The binder covered a patch formed mainly by two helices of an anti-sigma factor antagonist from Micromonospora. Leucine, valine and alanine side chains made much of this surface hydrophobic, with polar and charged residues among them and on an adjoining loop. All structures and binding outcomes described here were computed rather than measured.

Target sequence: MSLTTETVHAGPVVRIRLRGEMDVDTSGLVHDAVLAALTSDSVRQVVLDLGELAFIDSSGMGTLVACQRAVGVGGGMFNLENLAPFVRRQLFAAGLLGLLGGIDDGPADAAS

Starting minibinder, 72 residues: PLSEEEKRRRLRRAFIFIVGSNIDDDEIFKELIEIFDSLDTVEEQIEYFESVAEKYGINTESYDKVISRLQN

The two are predicted to dock like this:
Amino acid sequence: MSLTTETVHAGPVVRIRLRGEMDVDTSGLVHDAVLAALTSDSVRQVVLDLGELAFIDSSGMGTLVACQRAVGVGGGMFNLENLAPFVRRQLFAAGLLGLLGGIDDGPADAAS
Amino acid sequence: PLSEEEKRRRLRRAFIFIVGSNIDDDEIFKELIEIFDSLDTVEEQIEYFESVAEKYGINTESYDKVISRLQN
């Protein structure tokens, strides 16, 4: 088993923790978890916790883009959290960090 | 039980998510949403969703899960 998901509902926010590898064979599990969140009561935001995600390839990144697009068109928010350095580098190399950058990116504020 | 309005909202989010994940062409995607939104009843929207999934070869397992959740 190369990927598992754990979902927690906190009012209008659904958090989905990913563990393992996100590739062509496992990205469907992430797609299904997001779909389940979107068809639940009162959802406004879906957050993926990537802290235990060891690997992501182009198929996995495509799945994240599709999730972000679909959640956004539907009026909700889609965010990533806890991007491990490897995953962050993969998103950067694909030109997707700006689109999919998560809460871990921090604000681009000037120092006071 | 879910109200008709809530069923339509959940079904719409699922339609957009599933179809958007499988259709790369933005113009086709927009047209499918417009047609979906123009339908008068949840039943019509469910039938349309199924027809789109068949037409574009979209995995029906995800569709079946959505329908089951709306009926329960």

Binder helix 1 supplied most of the starting contacts, with its F17 lying against both target helices. Helix 2 met target R69, while helix 4 reached target D32, L35 and T39. Each trial made one or more swaps in the parent, meaning the best design up to that point.

Trial 1 made the swap S21F in helix 1, where the serine had touched and hydrogen-bonded to target H31. Applied to the parent, S21F was predicted to favor binding, and it was carried forward. The phenylalanine gave up the hydrogen bond but lay against target H31, T63 and A66. A ring spanning both helices probably buried enough surface to repay the loss.

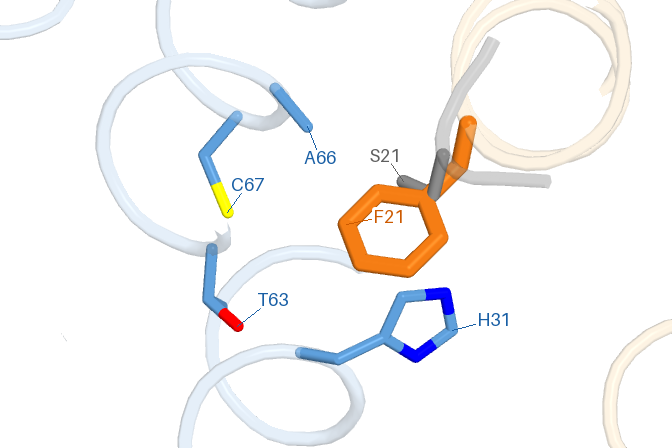
S21F is shown with target H31, T63, A66 and C67, the old side chain in gray, the new one in orange and target residues in blue. These views use one predicted model apiece and draw its polar contacts as dashes; only those that persist from model to model count as bonds in the text.

Trial 2 combined R10L and A14F in helix 1 with R69Y in helix 4. Binder R10 had formed a salt bridge with target D41 and hydrogen bonds to the backbone of T39 and S40. Binder A14 had grazed target L35 and T39, and binder R69 had rested on target A36. For this variant, binding was expected to be weaker than the parent's. L10 touched target T39 and D41 without the polar bonds, F14 reached target L35, L38 and T39, and Y69 met target T39. Binder R9 took over the salt bridge. The lost hydrogen bonds may have mattered, but this trial could not separate the swaps.

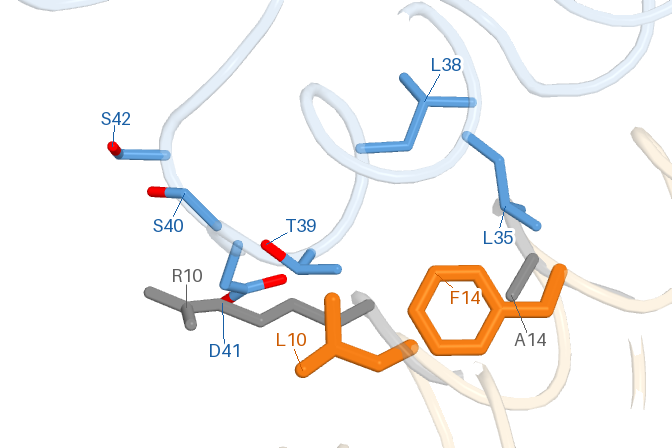
R10L and A14F are shown with target L35, L38, T39, S40 and D41.

Trial 3 took R69Y alone, replacing the binder arginine that lay against target A36. The swap was evaluated for its effect on binding, and the computed call was unfavorable. The tyrosine only brushed target T39, suggesting that a rigid ring fitted this edge poorly.

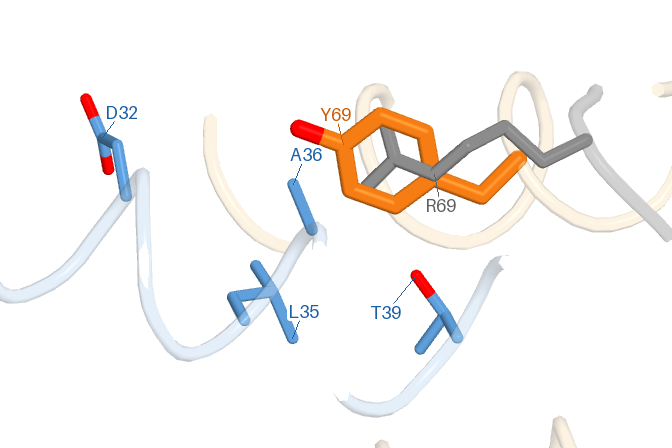
Binder R69Y is shown with target D32, L35, A36 and T39.

In trial 4, the same arginine beside target A36 underwent a different swap, R69A. The predicted outcome for binding was essentially no change, and the parent stayed. Alanine made no lasting contact with the target. The arginine therefore seemed dispensable, and the tyrosine's penalty probably came from adding the ring rather than removing the charge.

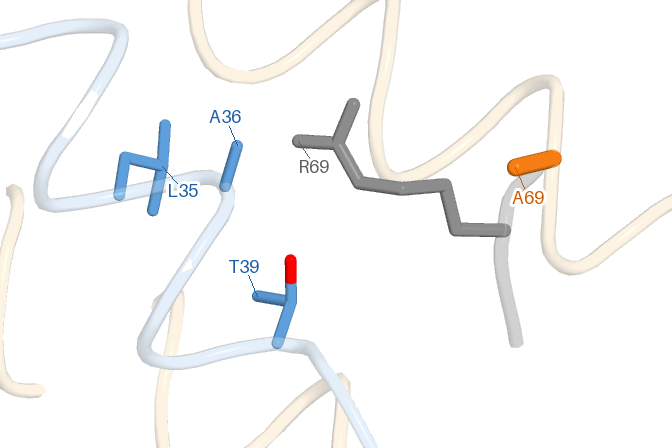
Binder R69A is shown with target L35, A36 and T39.

Trial 5 introduced S62N in helix 4, where the serine had lightly touched target H31, D32 and L35. Predicted affinity for the target worsened. The variant could not be placed reliably on the target, so its contacts were unknown. Asparagine may have been too large for the space.

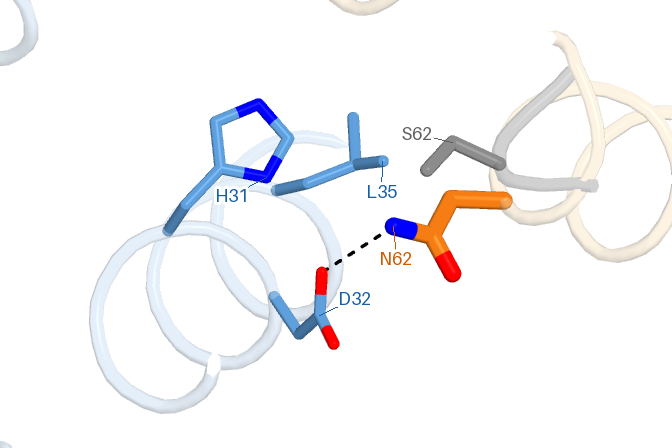
S62N is shown with target H31, D32 and L35.

Trial 6 joined L2F near the amino terminus, D26Y in helix 2 and D64Y in helix 4. Of the old residues, only D26 had engaged the target, through a salt bridge to its R69. Carrying these swaps, the binder was improved in modelled binding relative to the parent, and all three were kept. None of the new side chains held a steady contact. Elsewhere, binder F21 gained target C67 and a backbone hydrogen bond to target R69, and binder D24 settled against that arginine, while binder R10 and R13 lost some packing. The benefit may have been indirect, and no single swap could be credited.

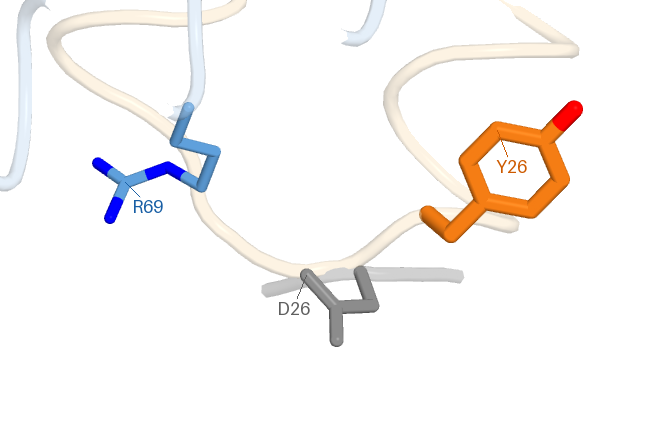
D26Y is shown with target R69.

Trial 7 made I18V in helix 1, shortening a side chain that had rested on target L35. In the prediction, this swap strongly disfavored binding. No dependable bound arrangement emerged. Valine is just one carbon smaller than isoleucine, so the result suggested that a close fit against target L35 mattered.

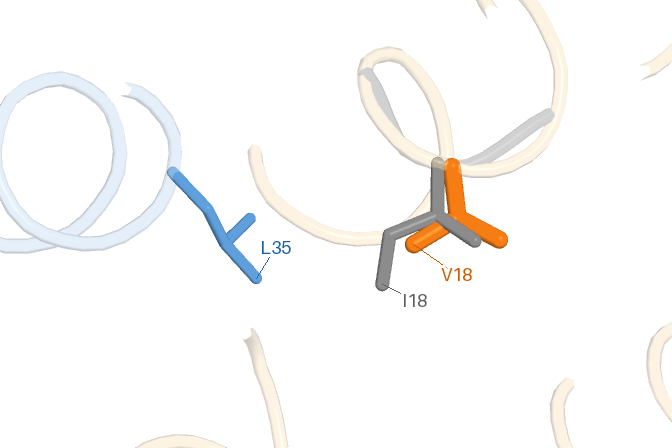
I18V is laid onto the parent's pose beside target L35.

Trial 8 tried F21V. The binder's ring had covered target H31, T63, A66 and C67, while its backbone bonded to target R69. The variant was expected to bind far more weakly than the parent. Its position on the target was uncertain. Valine is hydrophobic too, but it probably lacked the reach to bridge the two helices.

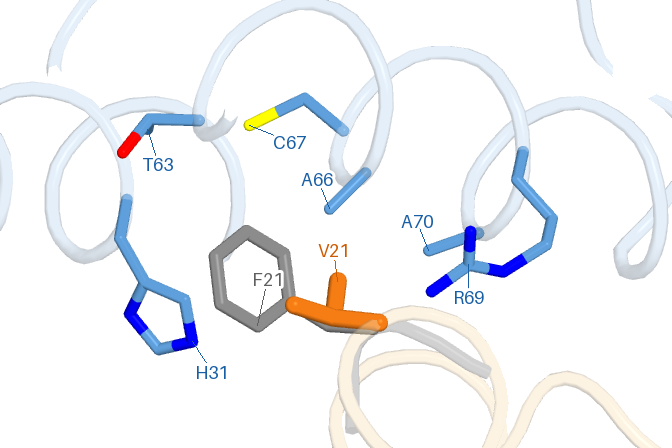
F21V is laid onto the parent's pose among target H31, T63, A66, C67 and R69.

Trial 9 made G20V in helix 1, where the glycine had formed a backbone hydrogen bond to target R69. The computed call on binding was neutral, and the swap was not kept. Valine preserved that bond and added packing against target R69, A70 and V73. Binder D24 gained a salt bridge to target R69, but binder F21 lost its backbone bond there. Gains and losses may have cancelled, a reminder that extra contacts need not improve a design.

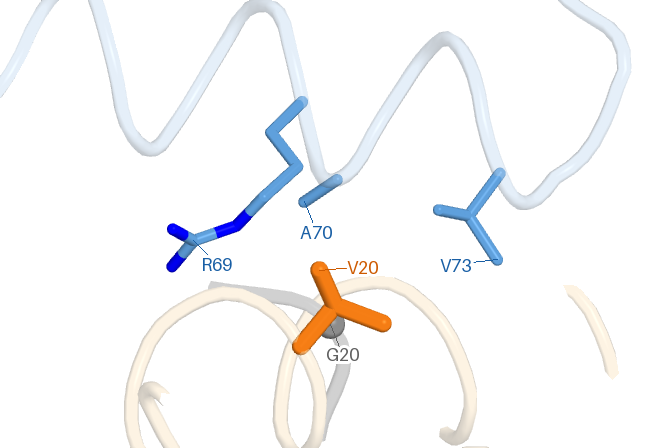
G20V is shown with target R69, A70 and V73.

Trial 10 changed the end of helix 1 with N22L, replacing an asparagine that had only skimmed target R69. The predicted outcome for binding was a steep decline. Leucine found no stable partner on the target, binder D24 lost its packing against target R69, and binder V66 gained target T39. These small shifts did not explain so large an effect.

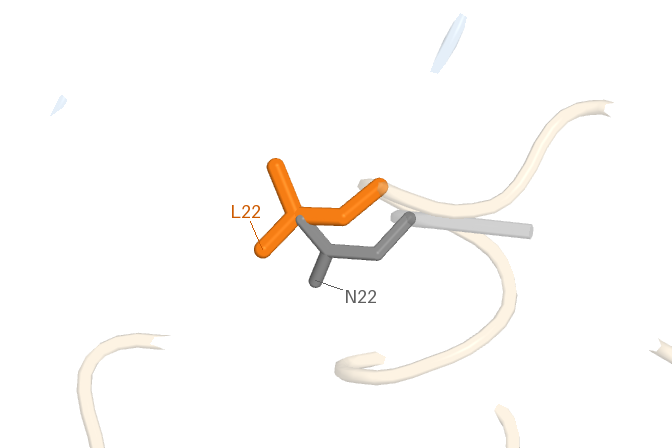
N22L is shown with no target residue near enough to be drawn.

Trial 11 introduced S62T in helix 4, where the serine of this parent hydrogen-bonded to target D32. Modelled affinity worsened greatly. Threonine leaned on target L35 and no longer made the bond, despite having a hydroxyl of its own. Together with S62N, this suggested a site suited to a very small polar side chain.

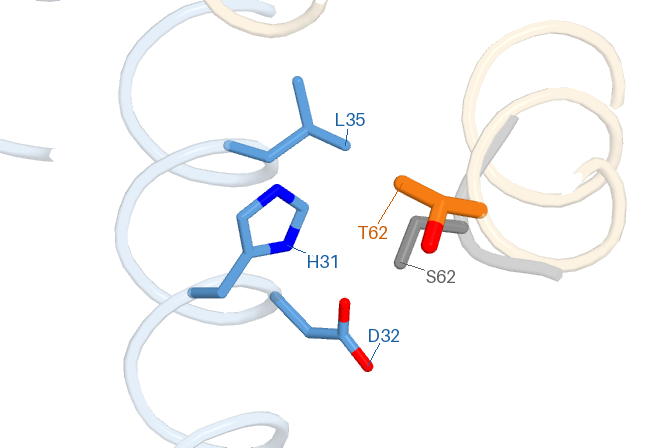
S62T is shown with target H31, D32 and L35.

Trial 12 combined R13Y and I16V in helix 1 with S62N. Binder R13 had hydrogen-bonded to the backbone of target L38, I16 had touched target V73, and S62 had bonded to target D32. Carrying the three swaps, the binder was predicted to be severely impaired in binding. The complex was too uncertain for contacts to be read. S62N had been unfavorable in an earlier parent and may have contributed, but each swap's share was unknown.

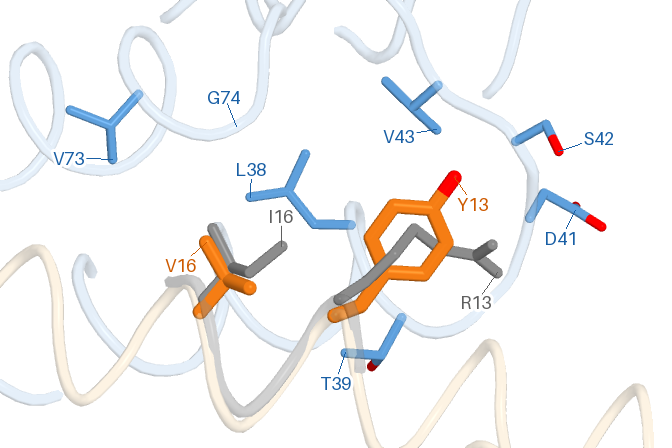
R13Y and I16V are laid onto the parent's pose near target L38, T39, V43, V73 and G74.

Trial 13 made F29V in helix 2, where the phenylalanine had pressed against target V73. Applied to the parent, F29V strongly favored predicted binding, and it was carried forward. The valine scarcely reached target V73. However, binder R10 and V66 both gained contact with target T39, and binder D24 traded its packing against target R69 for a salt bridge. Removing a bulky ring may have let the rest of the binder seat better.

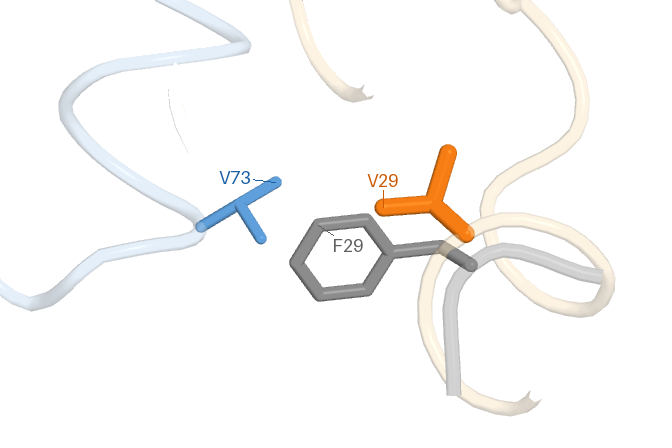
F29V is shown with target V73.

Trial 14 tried F17Q in helix 1, where the ring had nestled among target H31, V34, L35, L38, C67, A70 and V71. For this variant, binding was expected to be much weaker than the parent's. No trustworthy placement was found. A polar amide would probably fill this largely hydrophobic pocket poorly and shed water without finding good hydrogen-bond partners.

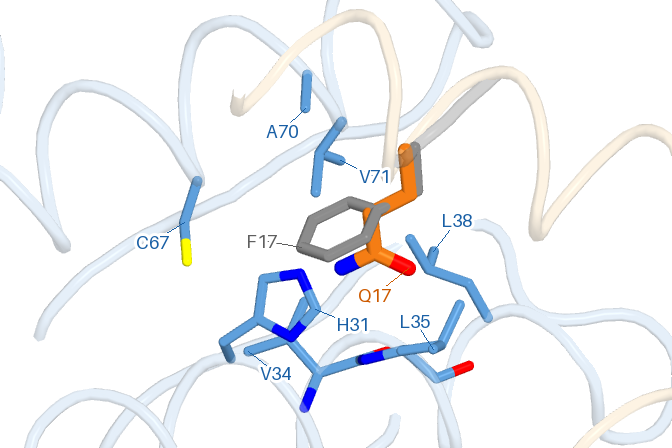
F17Q is laid onto the parent's pose among target H31, V34, L35, L38, C67, A70 and V71.

Trial 15 grouped Y26D and V29I in helix 2 with I58M in a loop. In this parent, Y26 lay against target V73, V29 grazed it, and I58 had no regular target contact. The set was evaluated for binding, and the computed call was unfavorable. D26 regained its salt bridge to target R69, I29 brushed target R69 and V73, and M58 remained uninvolved. Binder G20 and F21 both lost their backbone bonds to target R69. The aspartate may have drawn that arginine away, though no swap was isolated.

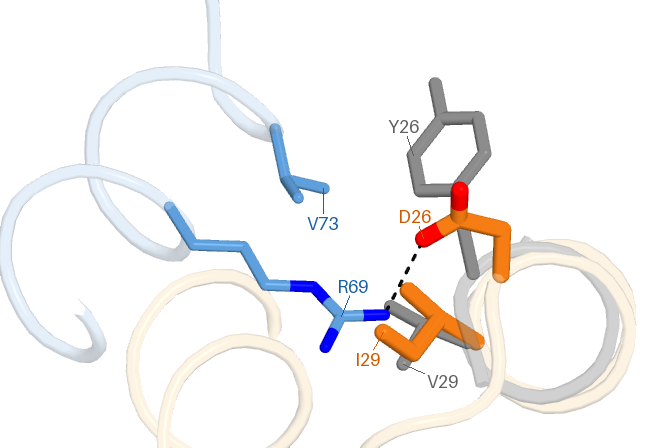
Y26D and V29I are shown with target R69 and V73.

In trial 16, the swap G20P replaced the binder glycine whose backbone bonded to target R69. The modelled outcome for binding was a large decline. The bound geometry could not be established. Since valine had been tolerated here, size alone was an unlikely cause. Proline lacks a backbone amide hydrogen and probably distorted helix 1.

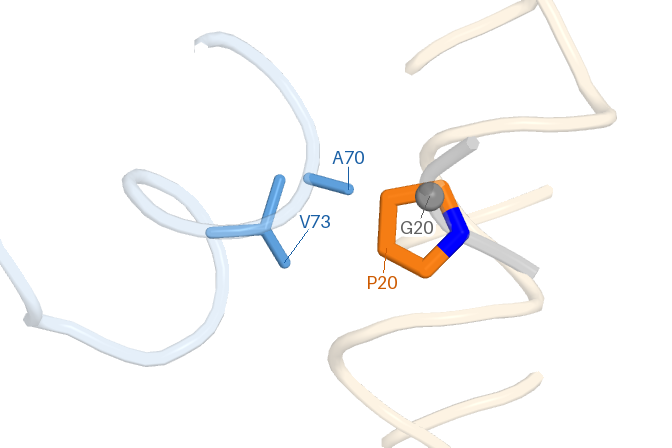
G20P is laid onto the parent's pose beside target A70 and V73.

Trial 17 introduced A14R in helix 1, D24N in the following loop and K65Q in helix 4. Binder A14 had lightly touched target L35 and T39, D24 had formed a salt bridge with target R69, and K65 had just reached target D32. Predicted affinity worsened sharply. No reliable complex was obtained. Crowding a long charged residue against target L35 and removing the salt bridge were both plausible causes, but neither was tested alone.

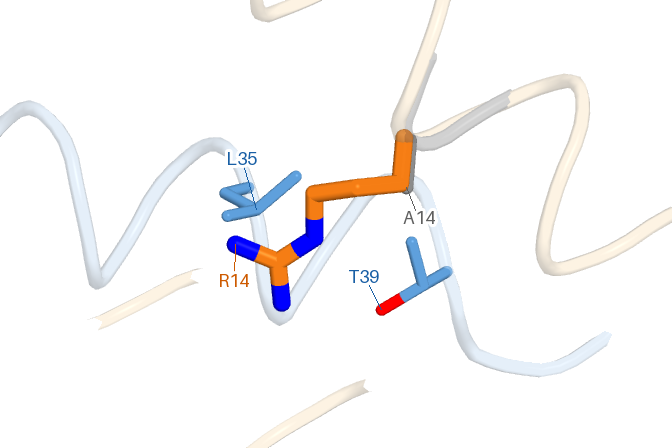
A14R is laid onto the parent's pose beside target L35 and T39.

Trial 18 combined R13K, G20V and F21W in helix 1. Binder R13 had bonded to the backbone of target L38 and V43, G20 and F21 had made backbone bonds to target R69, and the F21 ring had covered target H31, T63, A66 and C67. With these swaps, the binder was impaired in predicted binding relative to the parent. K13 kept the arginine's hydrogen bonds, W21 covered the same patch as phenylalanine, and V20 touched target R69, A70 and V73. Yet target R69 lost its bonds to the binder backbone and its salt bridge to binder D24. The combined bulk may have displaced this polar network.

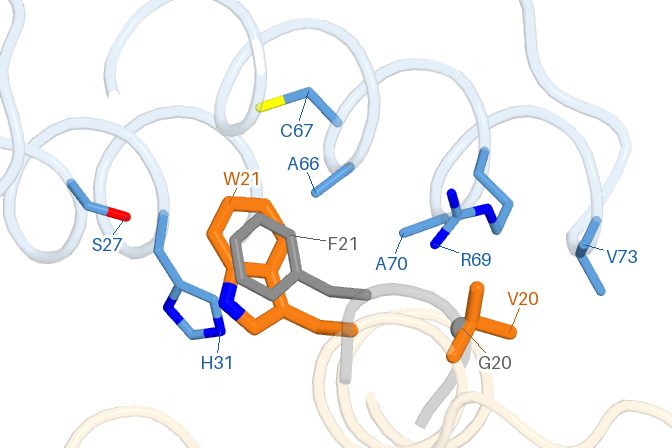
F21W and G20V are shown with target H31, A66, C67, R69, A70 and V73.

The best design overall came from trial 13 and carried L2F, S21F, D26Y, F29V and D64Y. It was predicted to bind far better than the starting design, and its interface was modelled with confidence.

Final sequence: PFSEEEKRRRLRRAFIFIVGFNIDDYEIVKELIEIFDSLDTVEEQIEYFESVAEKYGINTESYYKVISRLQN

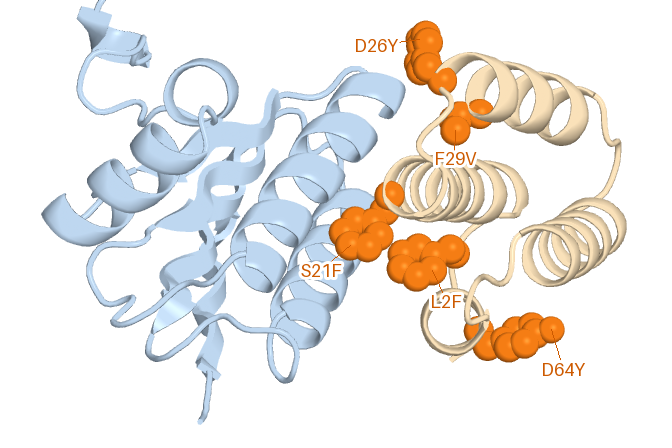
The whole final complex is shown with the target in pale blue, the binder in pale orange and side chains that differ from the start as orange spheres.

For this target, the predictions favored a hydrophobic center on binder helix 1: phenylalanine at 17 in the pocket between the target helices, isoleucine at 18 against target L35, and phenylalanine at 21 reaching from target H31 to C67. Around it, they favored serine at 62 beside target D32, asparagine at 22 for reasons the contacts left unclear, and valine over phenylalanine at 29. The best design also held target R69 with binder D24 and the backbone at 20 and 21, and met the target's loop with binder R10 and R13, although those three side chains were changed only alongside others.

The predictions argued against a polar residue at binder position 17, shortening 18 or 21 to valine, proline at 20, leucine at 22, enlarging 62, and tyrosine at 69. Valine at 20 and alanine at 69 were each tolerated alone, without predicted benefit.